Engineer: An arginine sits on a loop just ahead of a helix bearing serines and hydrophobic side chains. That is part of the site on our target, a nucleotidyltransferase domain-containing protein from Chitinophagaceae.

The target sequence is: MDNRVAQIAKEYKTNLQQIYGNELAELVLFGSHARGDYHEESDIDFAIVLHSPDTRASAELIKTSPLSSRLSIKYGVAISSLPVALHKKQTSMLGVYREIRKDGITI

The starting minibinder, 87 residues long, is: MSERRVIVIVFRFPPLSDDPEERKREAERVAEAAKRELERRGFKRVRFFLVENEDGSYNIILEARGEEVEYKGITLAGFPVKVRYID

How do they meet?

Analyst: Every structure and binding effect here is predicted, and none is measured. On the binder's first helix, E26 hydrogen-bonds to target A57 and S58, R29 lies near that target arginine, R56, and A33 rests on target I62. From the binder's loops, L16 lies against target L82 and Y97, F79 meets target L61, and G78 pairs backbones with target S81.

Engineer: What's the likely effect of G73->A in the binder?

Analyst: Likely no real change in binding. The loop glycine only grazes target S69, S72, I73 and V77, and alanine just brushes target A78. Nearby, binder T75 trades a hydrogen bond to the backbone of target S69 for one to S72. The starting design remains the parent.

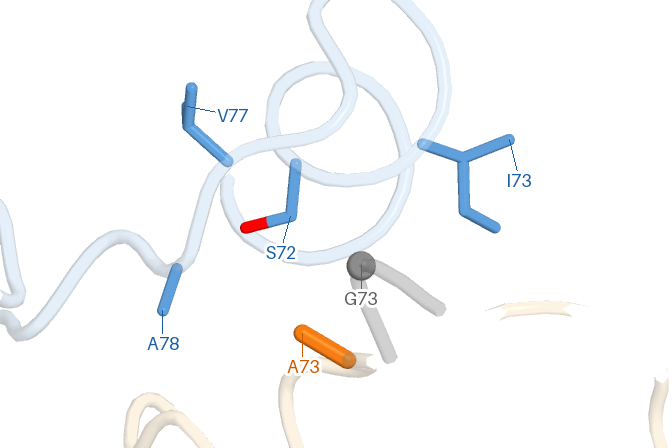
G73->A near target S72, I73, V77 and A78, with the old side chain gray, the new one orange and target residues blue. Dashes in these pictures mark polar contacts in a single prediction; the description keeps to bonds found in a majority of the models.

Engineer: What happens to binding in the T75->A variant?

Analyst: It likely stays put. This loop threonine hydrogen-bonds to target S68 and S69. Alanine lacks the hydroxyl, but it rests on target S68 and its backbone bonds to S65, which may compensate.

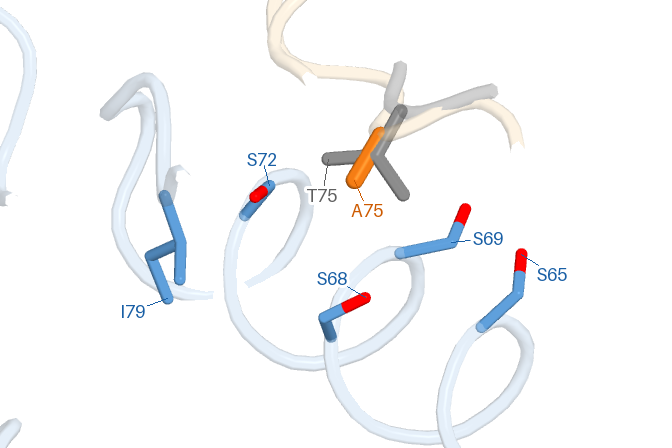
T75->A beside target S65, S68, S69 and S72.

Engineer: Suppose someone swaps in S17->T and E37->Q. Is that an upgrade?

Analyst: No, the prediction is more of a wash. Either residue at loop position 17 skims target K88 and L94. On the first helix, Q37 finds a hydrogen bond to target S65 that the glutamate lacks, without net benefit.

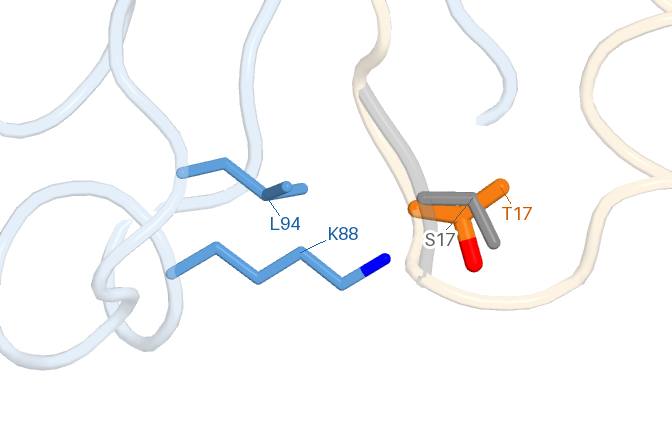
S17->T beside target K88 and L94.

Engineer: Is the variant with I7->A and K24->R predicted to bind more strongly?

Analyst: Yes, it appears to, and it becomes the parent. Neither position 7, on the first strand, nor 24, on the first helix, holds a steady target contact before or after. Binder P14 even loses touch with target V96, so the contacts don't explain the gain.

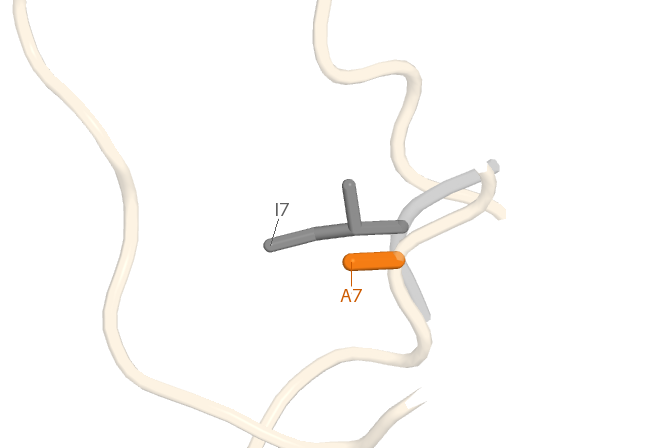
I7->A, with no target residue close enough to draw.

Engineer: Is the variant with E37->M and F79->Y going to bind worse?

Analyst: Yes, far worse in the prediction, with no reliable placement on the target. In the parent, E37 hydrogen-bonds to target S65 and F79 lies against target L61. Methionine cannot keep that bond, and tyrosine may push a hydroxyl into a greasy contact, but either change could be responsible.

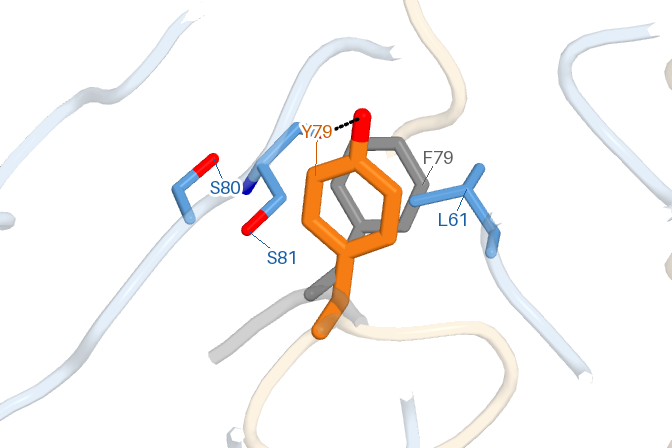
F79->Y near target L61, S80 and S81.

Engineer: Classify the R24->K variant as affinity-enhancing, affinity-reducing or neutral.

Analyst: Neutral, as modelled. Neither residue steadily touches the target. Since restoring lysine costs nothing evident, I7->A probably accounts for the earlier gain, perhaps through the binder's own fold. The parent keeps A7 and R24.

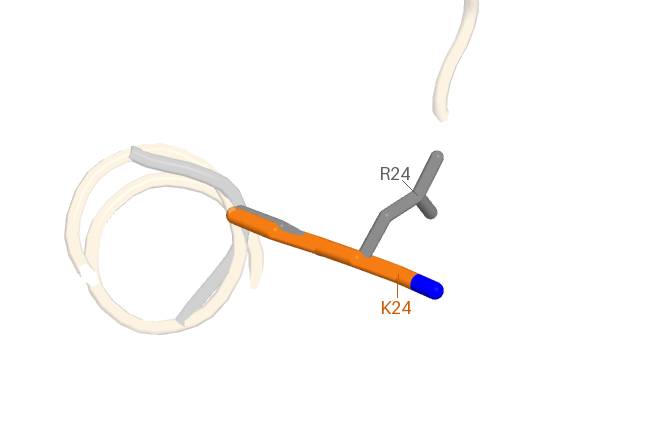
R24->K, with no target residue near enough to show.

Engineer: What's the likely effect of R29->L?

Analyst: Likely a gain in binding, and it is carried forward. Both side chains rest on target S58, but arginine also holds a positive charge near target R56, and leucine presumably relieves that repulsion. Binder E26 now forms a salt bridge with R56, while binder F13 and I74 pick up contacts with target A57 and S72, respectively.

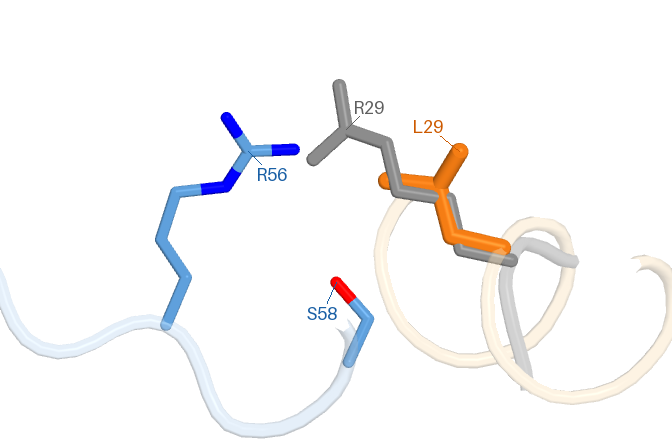
R29->L beside target R56 and S58.

Engineer: What happens to binding with L16->M and D18->Y?

Analyst: It likely goes down. M16 keeps leucine's packing and adds target A57, but loses the backbone hydrogen bond to target K88. In the same loop, D18 hardly reaches target L94, whereas Y18 lies against it and bonds to the backbones of M93 and L94. Binder I74, however, loses target S72, G76 and A78, and the losses may outweigh the additions.

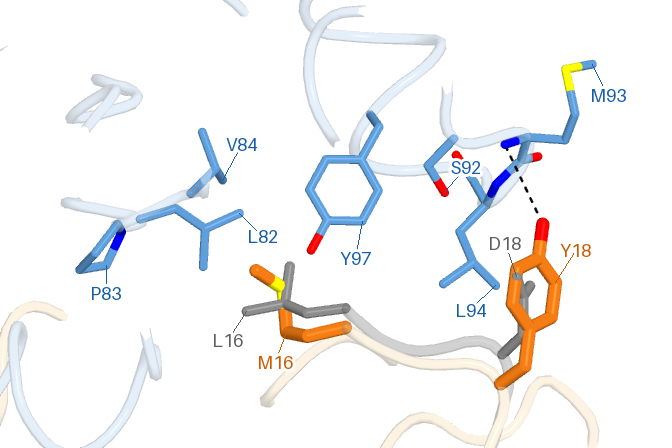
L16->M and D18->Y among target L82, M93, L94 and Y97.

Engineer: Would swapping in E26->L and T75->Q be an upgrade?

Analyst: No, a large predicted downgrade, leaving no trustworthy bound arrangement. Leucine cannot reproduce E26's salt bridge to target R56 or its hydrogen bonds to A57 and S58. That is a plausible cause, though T75, which rests on target A78 in this parent, changes too.

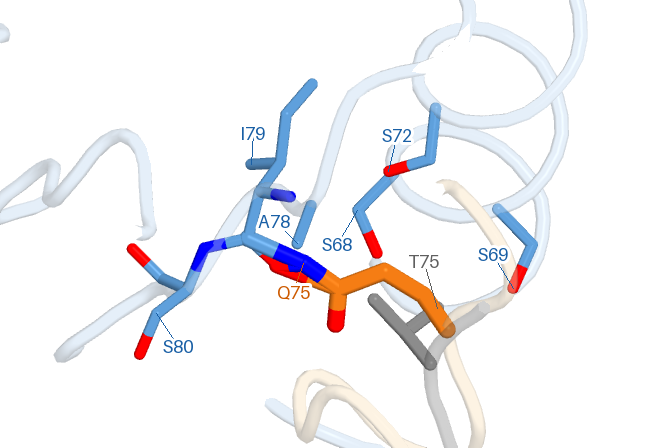
T75->Q near target S68, S69, S72 and A78.

Engineer: Is the variant with D18->E and L29->F predicted to bind more strongly?

Analyst: No, it appears to bind far more weakly. E18 makes fuller contact with target L94, and F29 touches target R56 as well as S58. Yet binder F13 loses target A57, and binder I74 loses target G76 and A78. The larger side chains may shift the binder's seating, though their effects can't be separated.

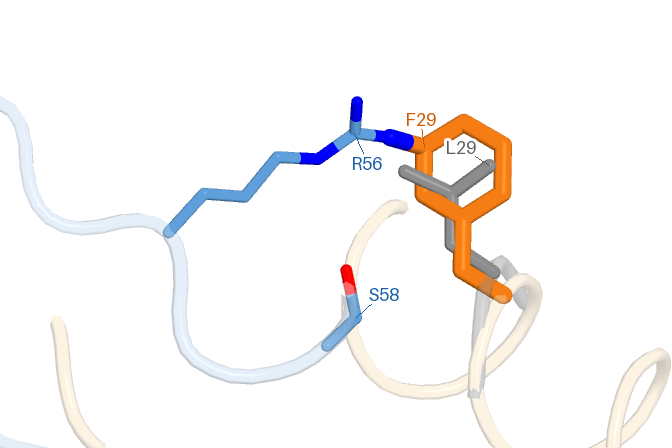
L29->F beside target R56 and S58.

Engineer: Is S17->T on its own going to bind worse?

Analyst: Yes, it is expected to. Threonine skims target K88 and L94 just as serine does, so local contacts offer no explanation. In another loop, binder I74 comes away from target S72, G76 and A78, suggesting an indirect effect.

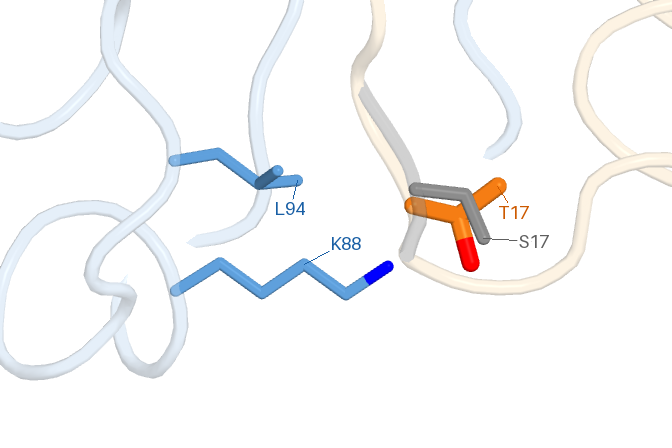
S17->T with target K88 and L94.

Engineer: How would you classify the variant with E26->M and A33->R?

Analyst: Strongly affinity-reducing, as computed, and the binder sits differently. M26 keeps none of glutamate's bonds to target R56, A57 and S58, and R33 loses alanine's contact with target I62. Removing a polar anchor and putting a charge against a hydrophobic residue could each contribute.

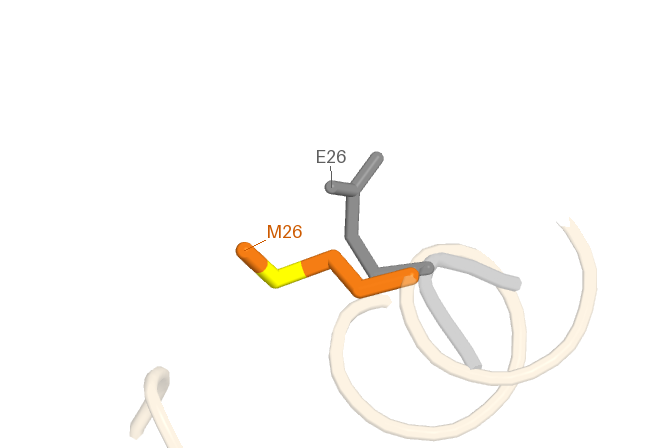
E26->M, with the old binder laid onto the new pose and no target residue close enough to draw.

Engineer: What's the likely effect of E26->A with A77->L?

Analyst: Likely a large loss in binding, with no dependable docking. Alanine has no carboxylate to engage target R56, A57 and S58. Loop residue A77 only grazes target L61 and S65, and leucine may not fit there, so the blame remains uncertain.

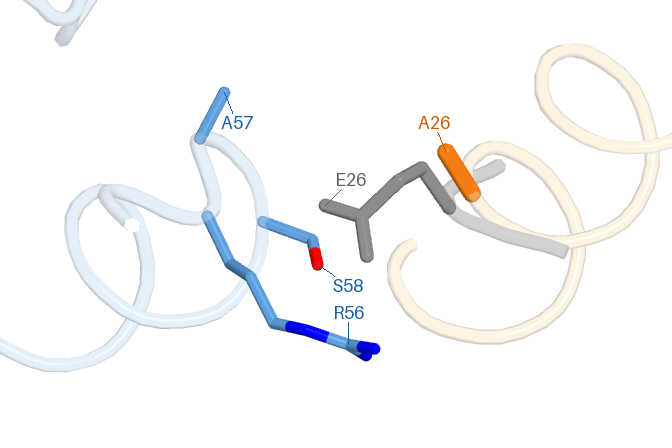
E26->A beside target R56, A57 and S58.

Engineer: What happens to binding with L16->M and E37->Y?

Analyst: It likely drops. M16 still touches target L82 and bonds to Y97, but loses the packing against Y97 and the backbone bond to K88. Y37 has no steady partner, whereas glutamate brushes target S65. Both M16 variants lose the K88 bond, which hints that leucine seats this loop better, though neither isolates the change.

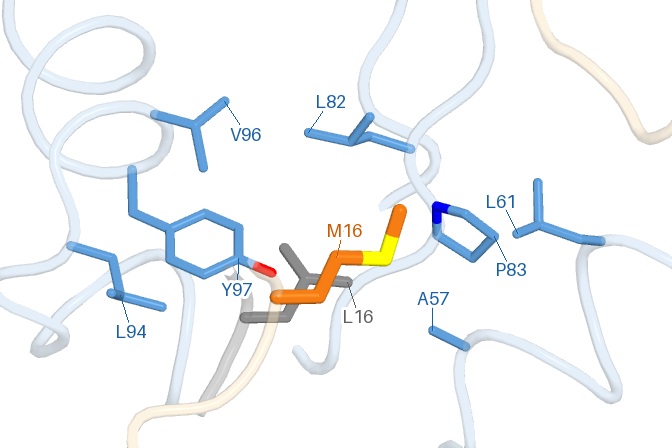
L16->M among target A57, L82, V96 and Y97.

Engineer: Suppose E37->K and T75->A go in. Is that an upgrade?

Analyst: No, a predicted downgrade. K37 gains hydrogen bonds to target S65 and S69, and A75 exchanges threonine's contact with target A78 for a backbone bond to S69. Meanwhile, binder I74 loses target G76 and binder F79 loses target L82. Bonds to serines compete with water and may not repay the lost packing.

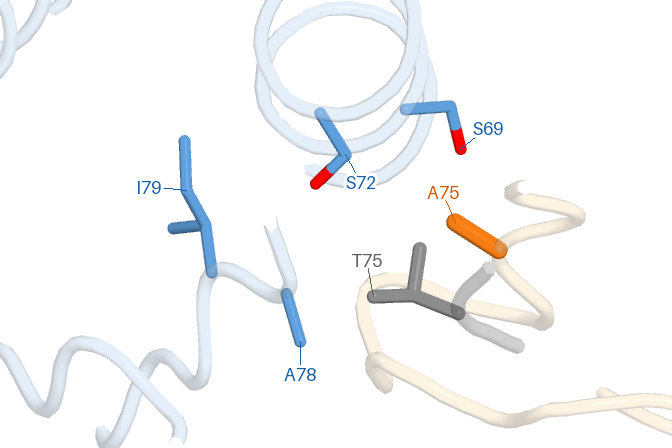
T75->A near target S69, S72, A78 and I79.

Engineer: Is the variant with F13->R and A77->S predicted to bind more strongly?

Analyst: No, it appears far weaker, and its position on the target is uncertain. F13, on the first strand, lies against target A57, where a charged side chain may be unwelcome. Serine also adds polarity where A77 brushes target L61 and S65, so either change could matter.

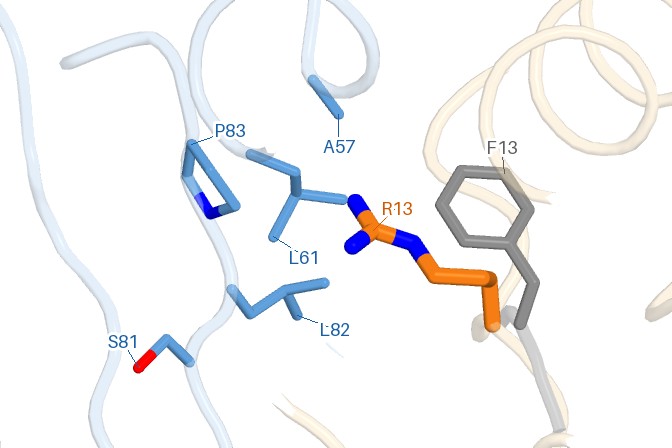
F13->R near target A57, L61 and L82, with the variant laid onto the earlier design's pose.

Engineer: Is E37->Q alone going to bind worse?

Analyst: Yes, worse as modelled. Glutamine turns a glancing contact with target S65 into a hydrogen bond, but binder F13 loses target A57, and binder I74 loses target S72 and G76. Both this change and S17->T hurt this parent despite being neutral together in the starting design, so context may matter.

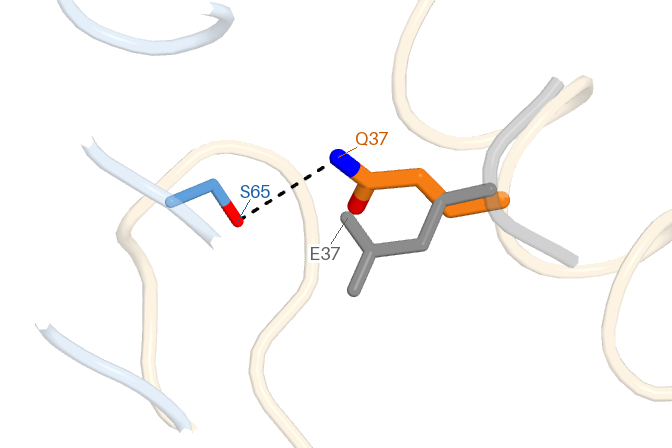
E37->Q beside target S65.

Engineer: Classify the variant with L16->I and A77->E.

Analyst: Predicted to be sharply affinity-reducing. I16 keeps the backbone bonds to target K88 and Y97 but no longer nestles against L82 and Y97, perhaps because it branches closer to the backbone. E77 brings a charge near target L61 and I62 while making only faint contact. Both could contribute.

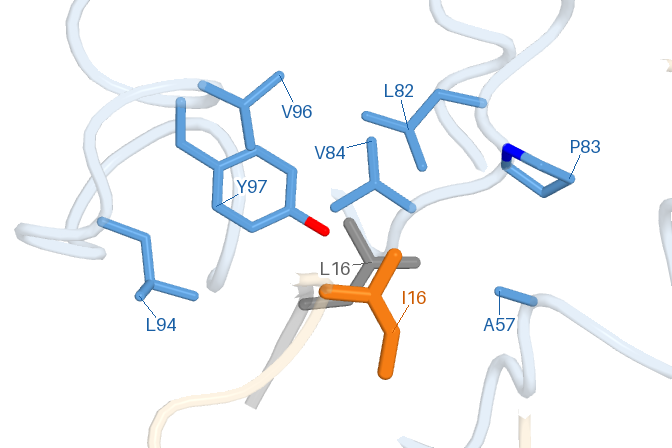
L16->I among target L82, P83, V96 and Y97.

Engineer: What's the likely effect of A33->L with E63->V?

Analyst: Likely a gain in binding, and both changes are kept. Alanine touches only target I62, while leucine spans L61 and I62, covering more hydrophobic surface. Position 63, on the third strand, has no steady target contact either way. The contacts point to L33, but no variant separates the two.

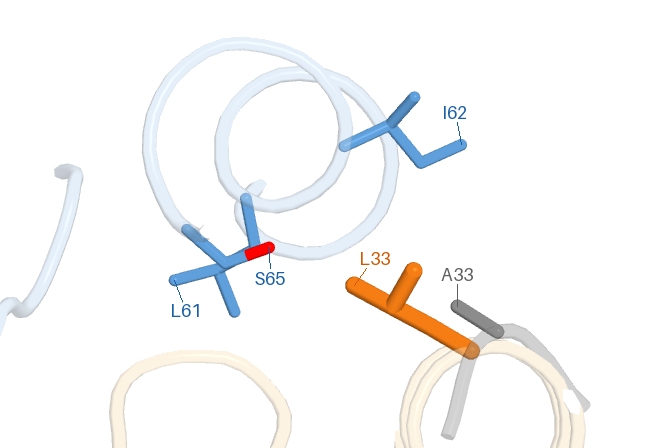
A33->L beside target L61, I62 and S65.

Engineer: Which design comes out best overall?

Analyst: That last variant, which carries I7->A, K24->R, R29->L, A33->L and E63->V. It is predicted to bind far better than the start, with a confidently modelled interface.

Its sequence is: MSERRVAVIVFRFPPLSDDPEERRREAELVAELAKRELERRGFKRVRFFLVENEDGSYNIILVARGEEVEYKGITLAGFPVKVRYID

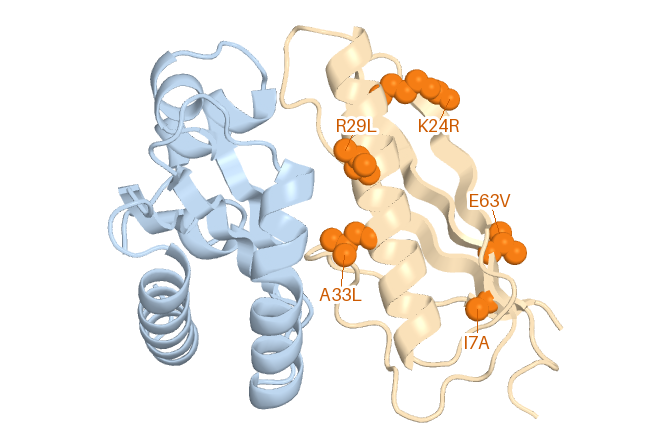
The whole final complex, with the target pale blue, the binder pale orange and side chains that differ from the start as orange spheres.

Engineer: So what does this target want from a binder?

Analyst: The predictions favor a polar anchor beside well-fitted hydrophobic packing. On the binder's helix, that means glutamate at 26 to hydrogen-bond with target A57 and S58, an uncharged residue such as leucine at 29 near target R56, and probably leucine at 33 over target L61 and I62.

They also favor keeping binder F13 on target A57, L16 on target L82 and Y97, F79 on target L61, and G78's backbone bond to target S81. Binder I74, against target S72 and A78, deserves attention because it loses contacts in many weaker variants. Away from the interface, alanine seems helpful at 7.

The predictions argue against positive charge at 29 and, less certainly because the changes come in pairs, against replacing E26 or L16, putting a ring at 29, or adding charge at 13, 33 or 77. Extra hydrogen bonds from position 37 to the target's serines bring no predicted gain, so preserving the existing packing looks the better choice.